# Fitting a nanobody to a sulfur carrier protein

The molybdopterin synthase sulfur carrier subunit of Orbilia oligospora poses a mixed chemical problem. Its binding site sets oily and aromatic side chains among acidic ones, so a binder has to cover the former without cutting the latter off from water or a polar partner.

The target sequence: MASTFTVLYFASAHTYTGKSEDAVPGPMTVSKLFPYLEEKYPGFRKKVLGSCALSVNLDYVDLAEDSEREIQNGDEVGIIPPVSSG

The starting nanobody: QVQLVESGGGSVQAGGSLRLSCAASGYTSSIGLMAWFRQAPGKGDERVAVIVVYDDSANYADSVKGRFTISQDNAKNTVYLQMNSLKPEDTALYYCASASRISYPHSVKNWGQGTQVTVSS

All structures and binding outcomes here are computational estimates, and none has been measured. Numbering runs sequentially along each chain, without an antibody numbering scheme.

In the starting model, Leu33 in the binder's first recognition loop, CDR1, rests against target Leu58, Tyr60 and Ile80. CDR2 gathers around target Phe10, while CDR3 makes polar contacts with target Asp59 and its neighbours. Each design is built from, and compared with, the best so far, called the baseline.

## 1. Leu33→Gln and Tyr104→Gly

Together, Leu33→Gln and Tyr104→Gly are predicted to be very harmful. Binder Leu33 originally meets a hydrophobic cluster, and Tyr104 shares a backbone hydrogen bond with target Tyr60. The mutant has no reliable binding pose. Added polarity or a looser CDR3 could be responsible, but this design cannot separate them.

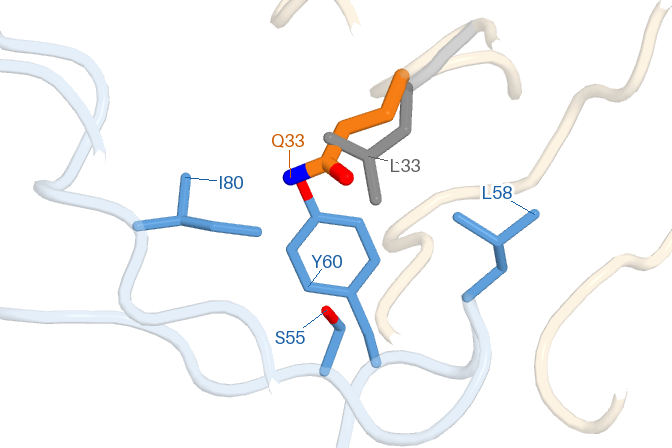
Leu33→Gln is laid onto the earlier pose, with the old side chain gray, the new one orange, and target Ser55, Leu58, Tyr60 and Ile80 blue. Dashes in these pictures mark polar contacts in a single prediction; the discussion ignores those that don't recur across predictions.

## 2. Leu33→Gln

On its own, Leu33→Gln is also predicted to be very harmful, and again the binder cannot be placed with confidence. Glutamine is close to leucine in size, but its amide needs hydrogen-bond partners. The largely nonpolar surface of target Leu58, Tyr60 and Ile80 probably offers too little in exchange for water.

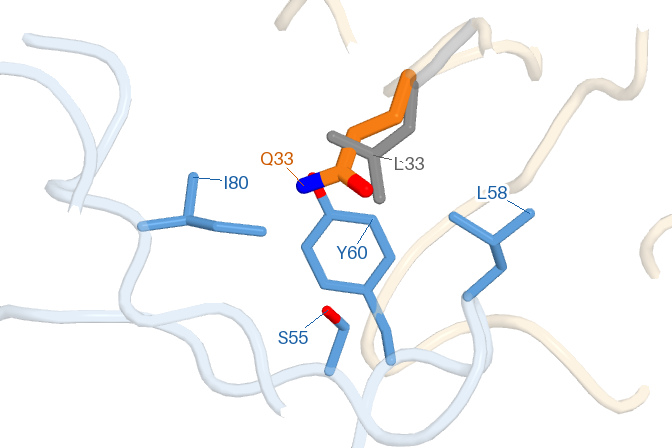
Leu33→Gln is overlaid on the earlier pose beside target Ser55, Leu58, Tyr60 and Ile80.

## 3. Val52→Asp and Ser103→Asp

The pair Val52→Asp and Ser103→Asp is predicted to be harmful. Binder Val52 sits against target Phe10 and Ile80, whereas aspartate only grazes them and Pro81. Binder position 103 loses contact with target Asp62, and hydrogen bonds to target Tyr9, Asp59 and Tyr60 disappear elsewhere. Either new charge could be at fault, since one faces oily groups and the other an acid.

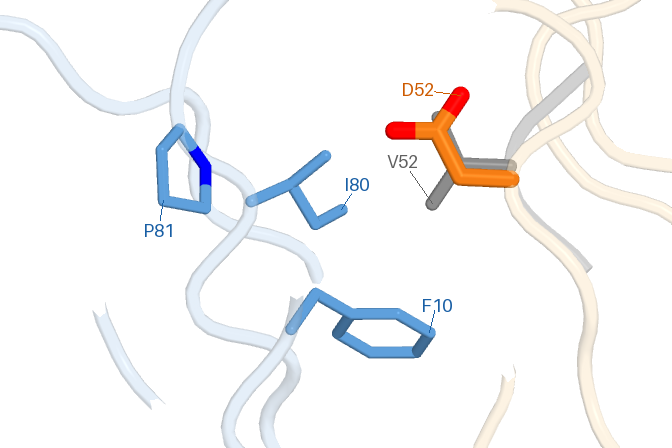
Val52→Asp is shown with target Phe10, Ile80 and Pro81.

## 4. Val50→Pro and Arg101→Asn

Combining Val50→Pro with Arg101→Asn is predicted to be very harmful. In the baseline, binder Val50 leans on target Phe10 and binder Arg101 just brushes target Tyr60. No dependable pose emerges for the mutant. Proline lacks a backbone NH and could distort the strand entering CDR2, although its effect is not isolated.

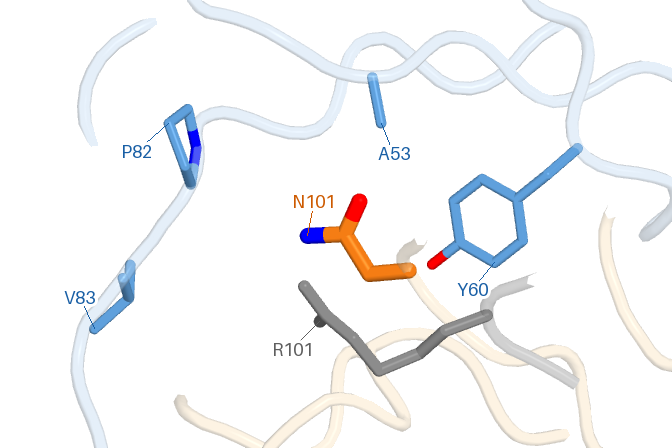
Arg101→Asn appears with target Ala53, Tyr60, Pro82 and Val83.

## 5. Ser107→Ile

The single mutation Ser107→Ile is predicted to be severely harmful, so the starting nanobody remains the baseline. The binder's serine hydrogen-bonds to target Asp59. Isoleucine removes the hydroxyl and adds branched bulk, probably a poor match for a carboxylate, though the pose is too uncertain to show new contacts.

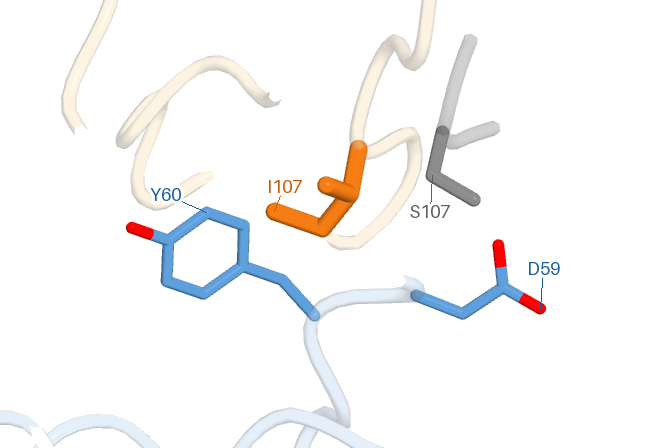
Ser107→Ile is drawn beside target Asp59 and Tyr60.

## 6. Ser103→Tyr

Ser103→Tyr is predicted to be helpful and enters the baseline. The contacts do not explain why. The binder's serine lies against target Asp62, while tyrosine finds no consistent partner in this model, and the backbone hydrogen bond between binder Tyr104 and target Tyr60 is lost.

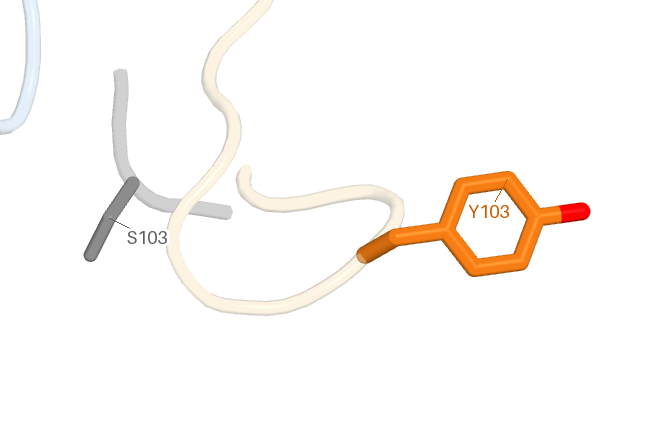
Ser103→Tyr is shown with the old binder laid onto the new pose and no target residue near enough to draw.

## 7. Pro105→Lys

Pro105→Lys is predicted to be harmless but brings no clear gain, so proline stays. The binder trades proline's contact with target Asp62 for a glancing touch on target Glu65. A positive charge looks suited to this acidic loop, yet no salt bridge forms.

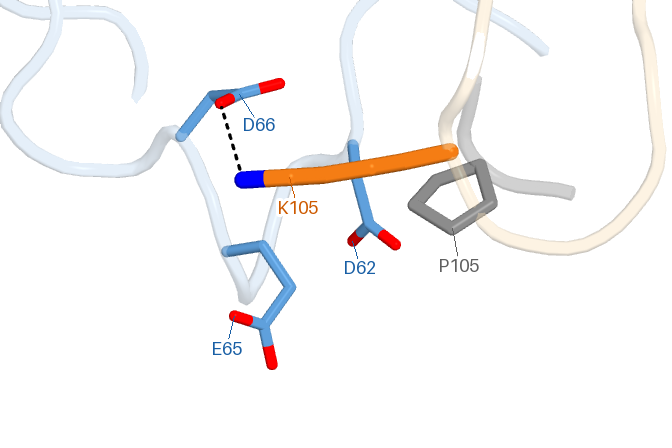
Pro105→Lys appears with target Asp62, Glu65 and Asp66.

## 8. Gly32→Leu

In CDR1, Gly32→Leu is predicted to be harmful. Leucine presses against target Tyr60, which glycine hardly reaches, and binder Tyr104 gains contacts with target Asp59 and Tyr60. However, binder Leu33 loses target Leu58 and Tyr60, and binder Lys109 no longer lies against target Asp59. The new side chain seems to gain its contact at its neighbour's expense.

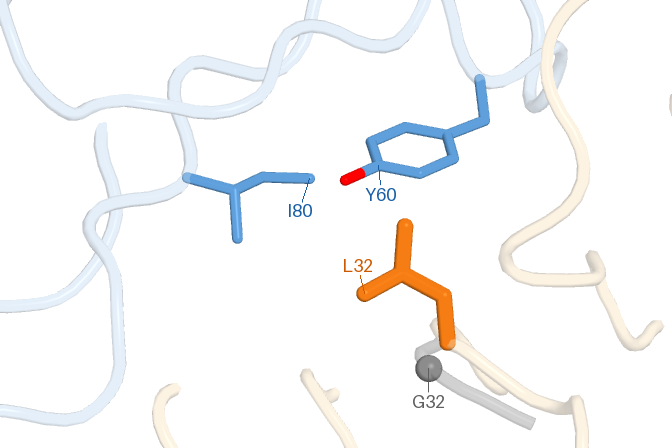
Gly32→Leu is shown beside target Tyr60 and Ile80.

## 9. Tyr54→Val and Ser100→Val

Making both Tyr54→Val and Ser100→Val is predicted to be harmless, with no advantage, and neither is kept. Binder position 54 retains target Val83 but gives up Pro82 and a hydrogen bond to the Pro81 backbone. Position 100 skims target Tyr60 either way. Elsewhere, binder Tyr104 recovers its backbone hydrogen bond while Leu33 and Lys109 lose some packing, so gains and losses may cancel.

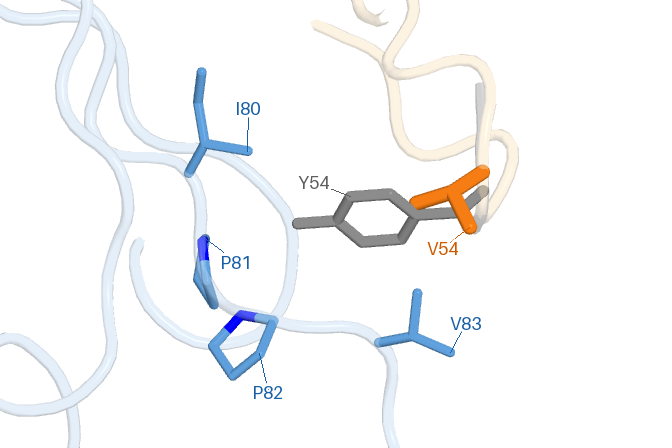
Tyr54→Val is drawn with target Ile80, Pro81, Pro82 and Val83.

## 10. Asn59→Phe

The framework mutation Asn59→Phe is predicted to be very harmful. The binder's asparagine both rests on target Leu8 and Phe10 and hydrogen-bonds to the backbone of target Tyr9 and Ser20. Phenylalanine yields no trustworthy pose. Despite the hydrophobic neighbours, its ring may be too large, and it cannot replace those bonds.

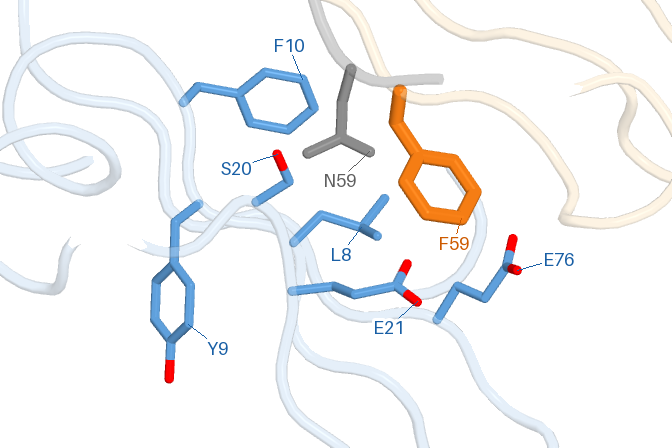
Asn59→Phe appears among target Leu8, Tyr9, Phe10, Ser20, Glu21 and Glu76.

## 11. Pro105→Arg

Pro105→Arg is predicted to be helpful and joins Tyr103 in the baseline. In place of proline's contact with target Asp62, arginine lies along target Glu65 and forms a salt bridge with it. Since lysine brings no gain in design 7, arginine's longer reach and broad guanidinium group probably matter beyond charge alone.

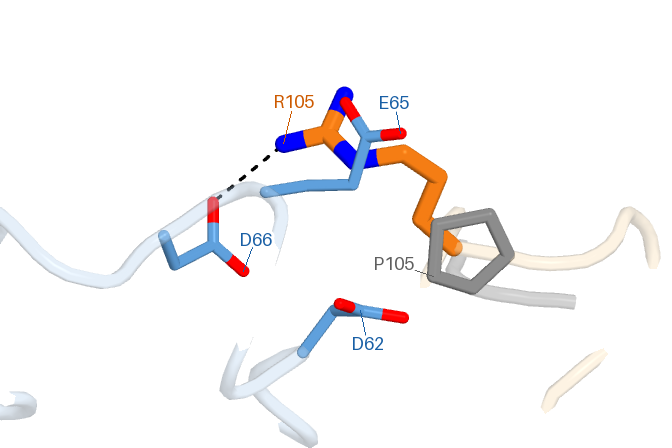
Pro105→Arg is shown with target Asp62, Glu65 and Asp66.

## 12. Ser57→Asp and Ser100→Trp

Ser57→Asp with Ser100→Trp is predicted to be strongly harmful. Binder Asp57 keeps target Phe10, exchanges packing on Ala11 for a hydrogen bond to its backbone, and also bonds to target His14. The tryptophan, like serine, scarcely meets target Tyr60.

Binder Asn59 gains a hydrogen bond to target Glu21, but binder Ala35 loses packing on target Leu58, as does binder Arg47 on target Leu8 and Glu76. The extra hydrogen bonds may not repay the lost packing, and neither mutation can be singled out.

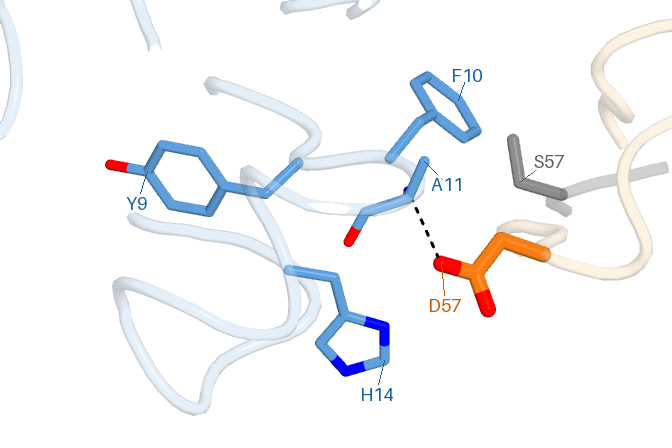
Ser57→Asp is drawn beside target Tyr9, Phe10, Ala11 and His14.

## 13. Leu33→Ile and Ala58→Trp

The combination of Leu33→Ile and Ala58→Trp is predicted to be very harmful. Isoleucine keeps target Tyr60 but loses Leu58 and Ile80, perhaps because it branches closer to the backbone than leucine. Binder Trp58 only brushes target Tyr9 and Phe10, adding little to alanine's faint contact, and its bulk may share the blame.

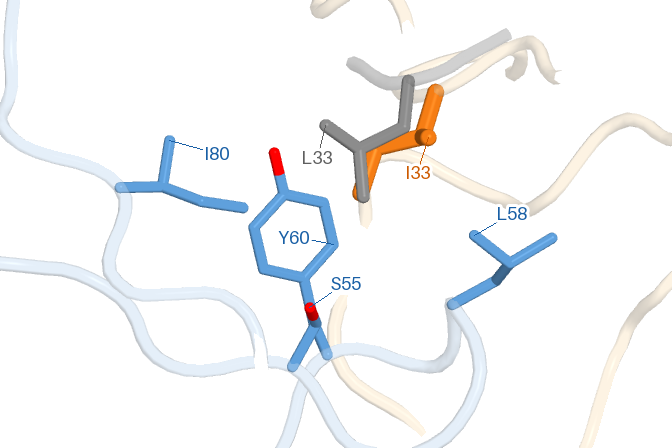
Leu33→Ile appears with target Ser55, Leu58, Tyr60 and Ile80.

## 14. Leu33→Phe and Ala99→Ser

Pairing Leu33→Phe with Ala99→Ser is predicted to be severely harmful. Phenylalanine keeps leucine's partners and adds target Ser55. Binder Ala99 lies against target Leu58 and Tyr60, while serine keeps Leu58 and hydrogen-bonds to its backbone and to target Asp59.

The pose also shifts. New contacts reach target His14, Asp66 and Val83, but binder Ala35 leaves target Leu58 and binder Tyr54 leaves target Pro81 and Pro82. Extra bulk, extra polarity or both may be forcing a poorer fit.

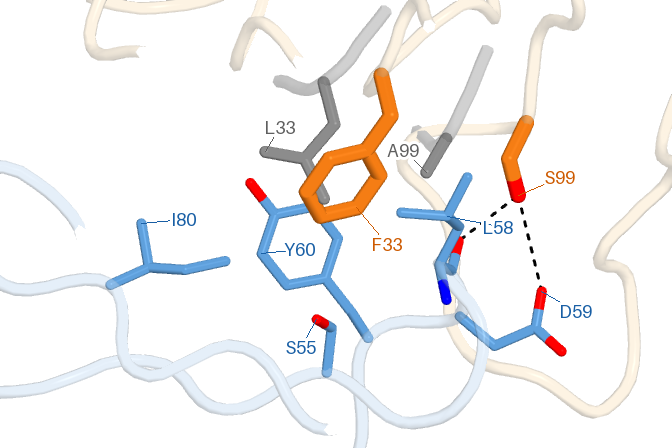
Leu33→Phe and Ala99→Ser are shown with target Ser55, Leu58, Asp59, Tyr60 and Ile80.

## 15. Leu33→Gln

Repeated on the baseline carrying Tyr103 and Arg105, Leu33→Gln is still predicted to be very harmful. Leucine's fit against target Leu58, Tyr60 and Ile80 gives way to an unreliable pose. The CDR3 gains apparently cannot compensate for a polar group here.

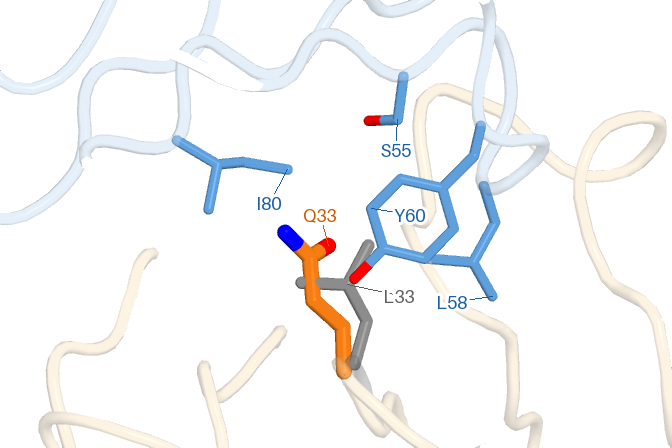
Leu33→Gln is superimposed on the earlier pose with target Ser55, Leu58, Tyr60 and Ile80.

## 16. Ala58→Thr

Ala58→Thr is predicted to be harmful, so the binder keeps alanine. Both side chains make only marginal contact with target Phe10, which leaves the decline unexplained.

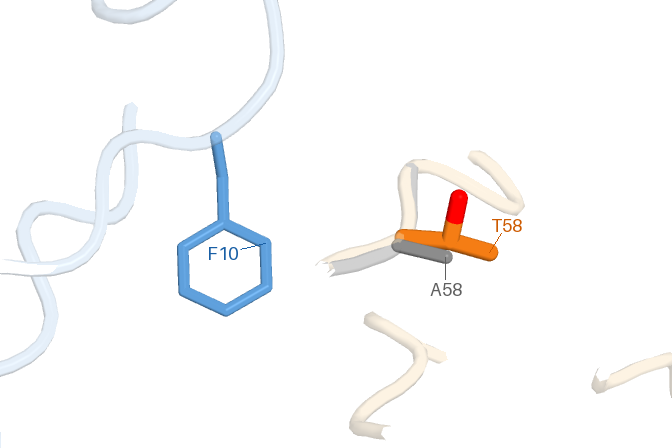
Ala58→Thr is drawn next to target Phe10.

## 17. Asp55→Ile and Arg105→Lys

Together, Asp55→Ile and Arg105→Lys are predicted to be helpful, and both are kept. Binder Asp55 hardly reaches target Ala11, whereas isoleucine settles against target Val83. Binder Lys105 gives up arginine's salt bridge to target Glu65 and has no stable partner.

Nearby, binder Tyr54 exchanges target Pro81 and Pro82 for packing and a hydrogen bond with target Tyr60. Binder Ser57 gains a hydrogen bond to the target Ala11 backbone, and binder Arg47 loses target Leu8. A better CDR2 fit plausibly outweighs the lost salt bridge, but neither mutation is tested alone on this baseline.

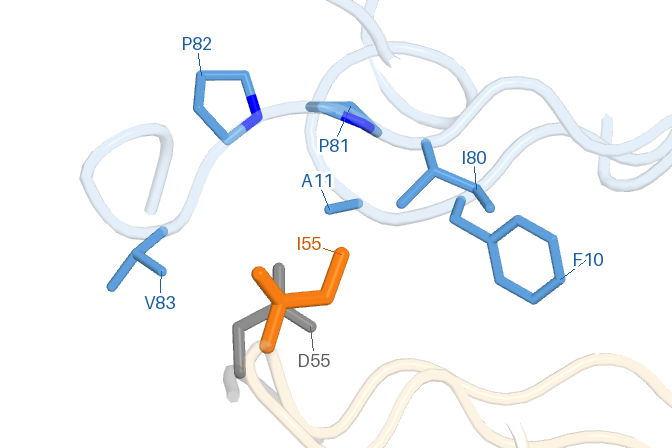
Asp55→Ile appears with target Phe10, Ala11, Ile80, Pro81, Pro82 and Val83.

## What this target wants from a binder

Design 17 is the best overall, with a confidently modelled interface and much better predicted binding than the start. It carries Asp55→Ile, Ser103→Tyr and Pro105→Lys.

Its sequence: QVQLVESGGGSVQAGGSLRLSCAASGYTSSIGLMAWFRQAPGKGDERVAVIVVYIDSANYADSVKGRFTISQDNAKNTVYLQMNSLKPEDTALYYCASASRIYYKHSVKNWGQGTQVTVSS

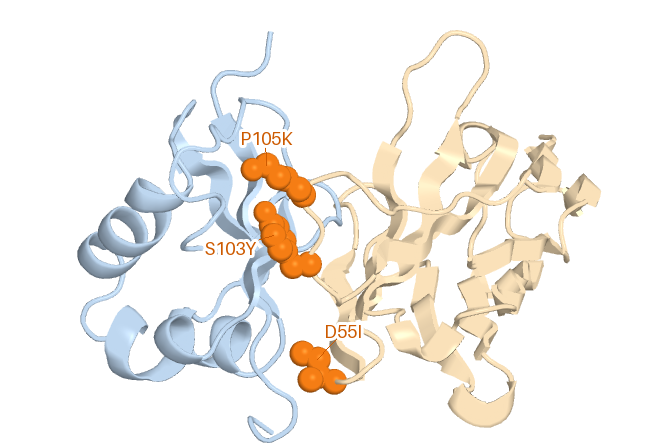
The final complex shows the target in pale blue and the binder in pale orange, with side chains that differ from the start as orange spheres.

The predictions favor a closely fitted hydrophobic centre. Binder Leu33 covers target Leu58, Tyr60 and Ile80, and every design replacing it fares far worse, although only glutamine is tested alone. Binder Ala35, Phe37 and Ala99 also surround target Leu58. Binder Val50 and Val52 cover target Phe10, and binder Ile55 extends the nonpolar surface to target Val83.

Around that centre, the models favor compact polar side chains: binder Asn59 against the target backbone, and binder Ser107 against target Asp59, which also forms a salt bridge with binder Lys109. The rim allows more variety. Tyrosine is favored at binder position 103, and in the final model it lies against target Val61, Asp62, Glu65 and Asp66, hydrogen-bonding to the last. Binder position 105 accepts a positive charge, with arginine the one that helps on its own.

The predictions argue against polar or acidic groups in the hydrophobic centre, bulky nonpolar replacements for binder Asn59 or Ser107, and larger side chains at binder Gly32 or Ala58. They favor adding contacts at the edge while leaving the central packing intact.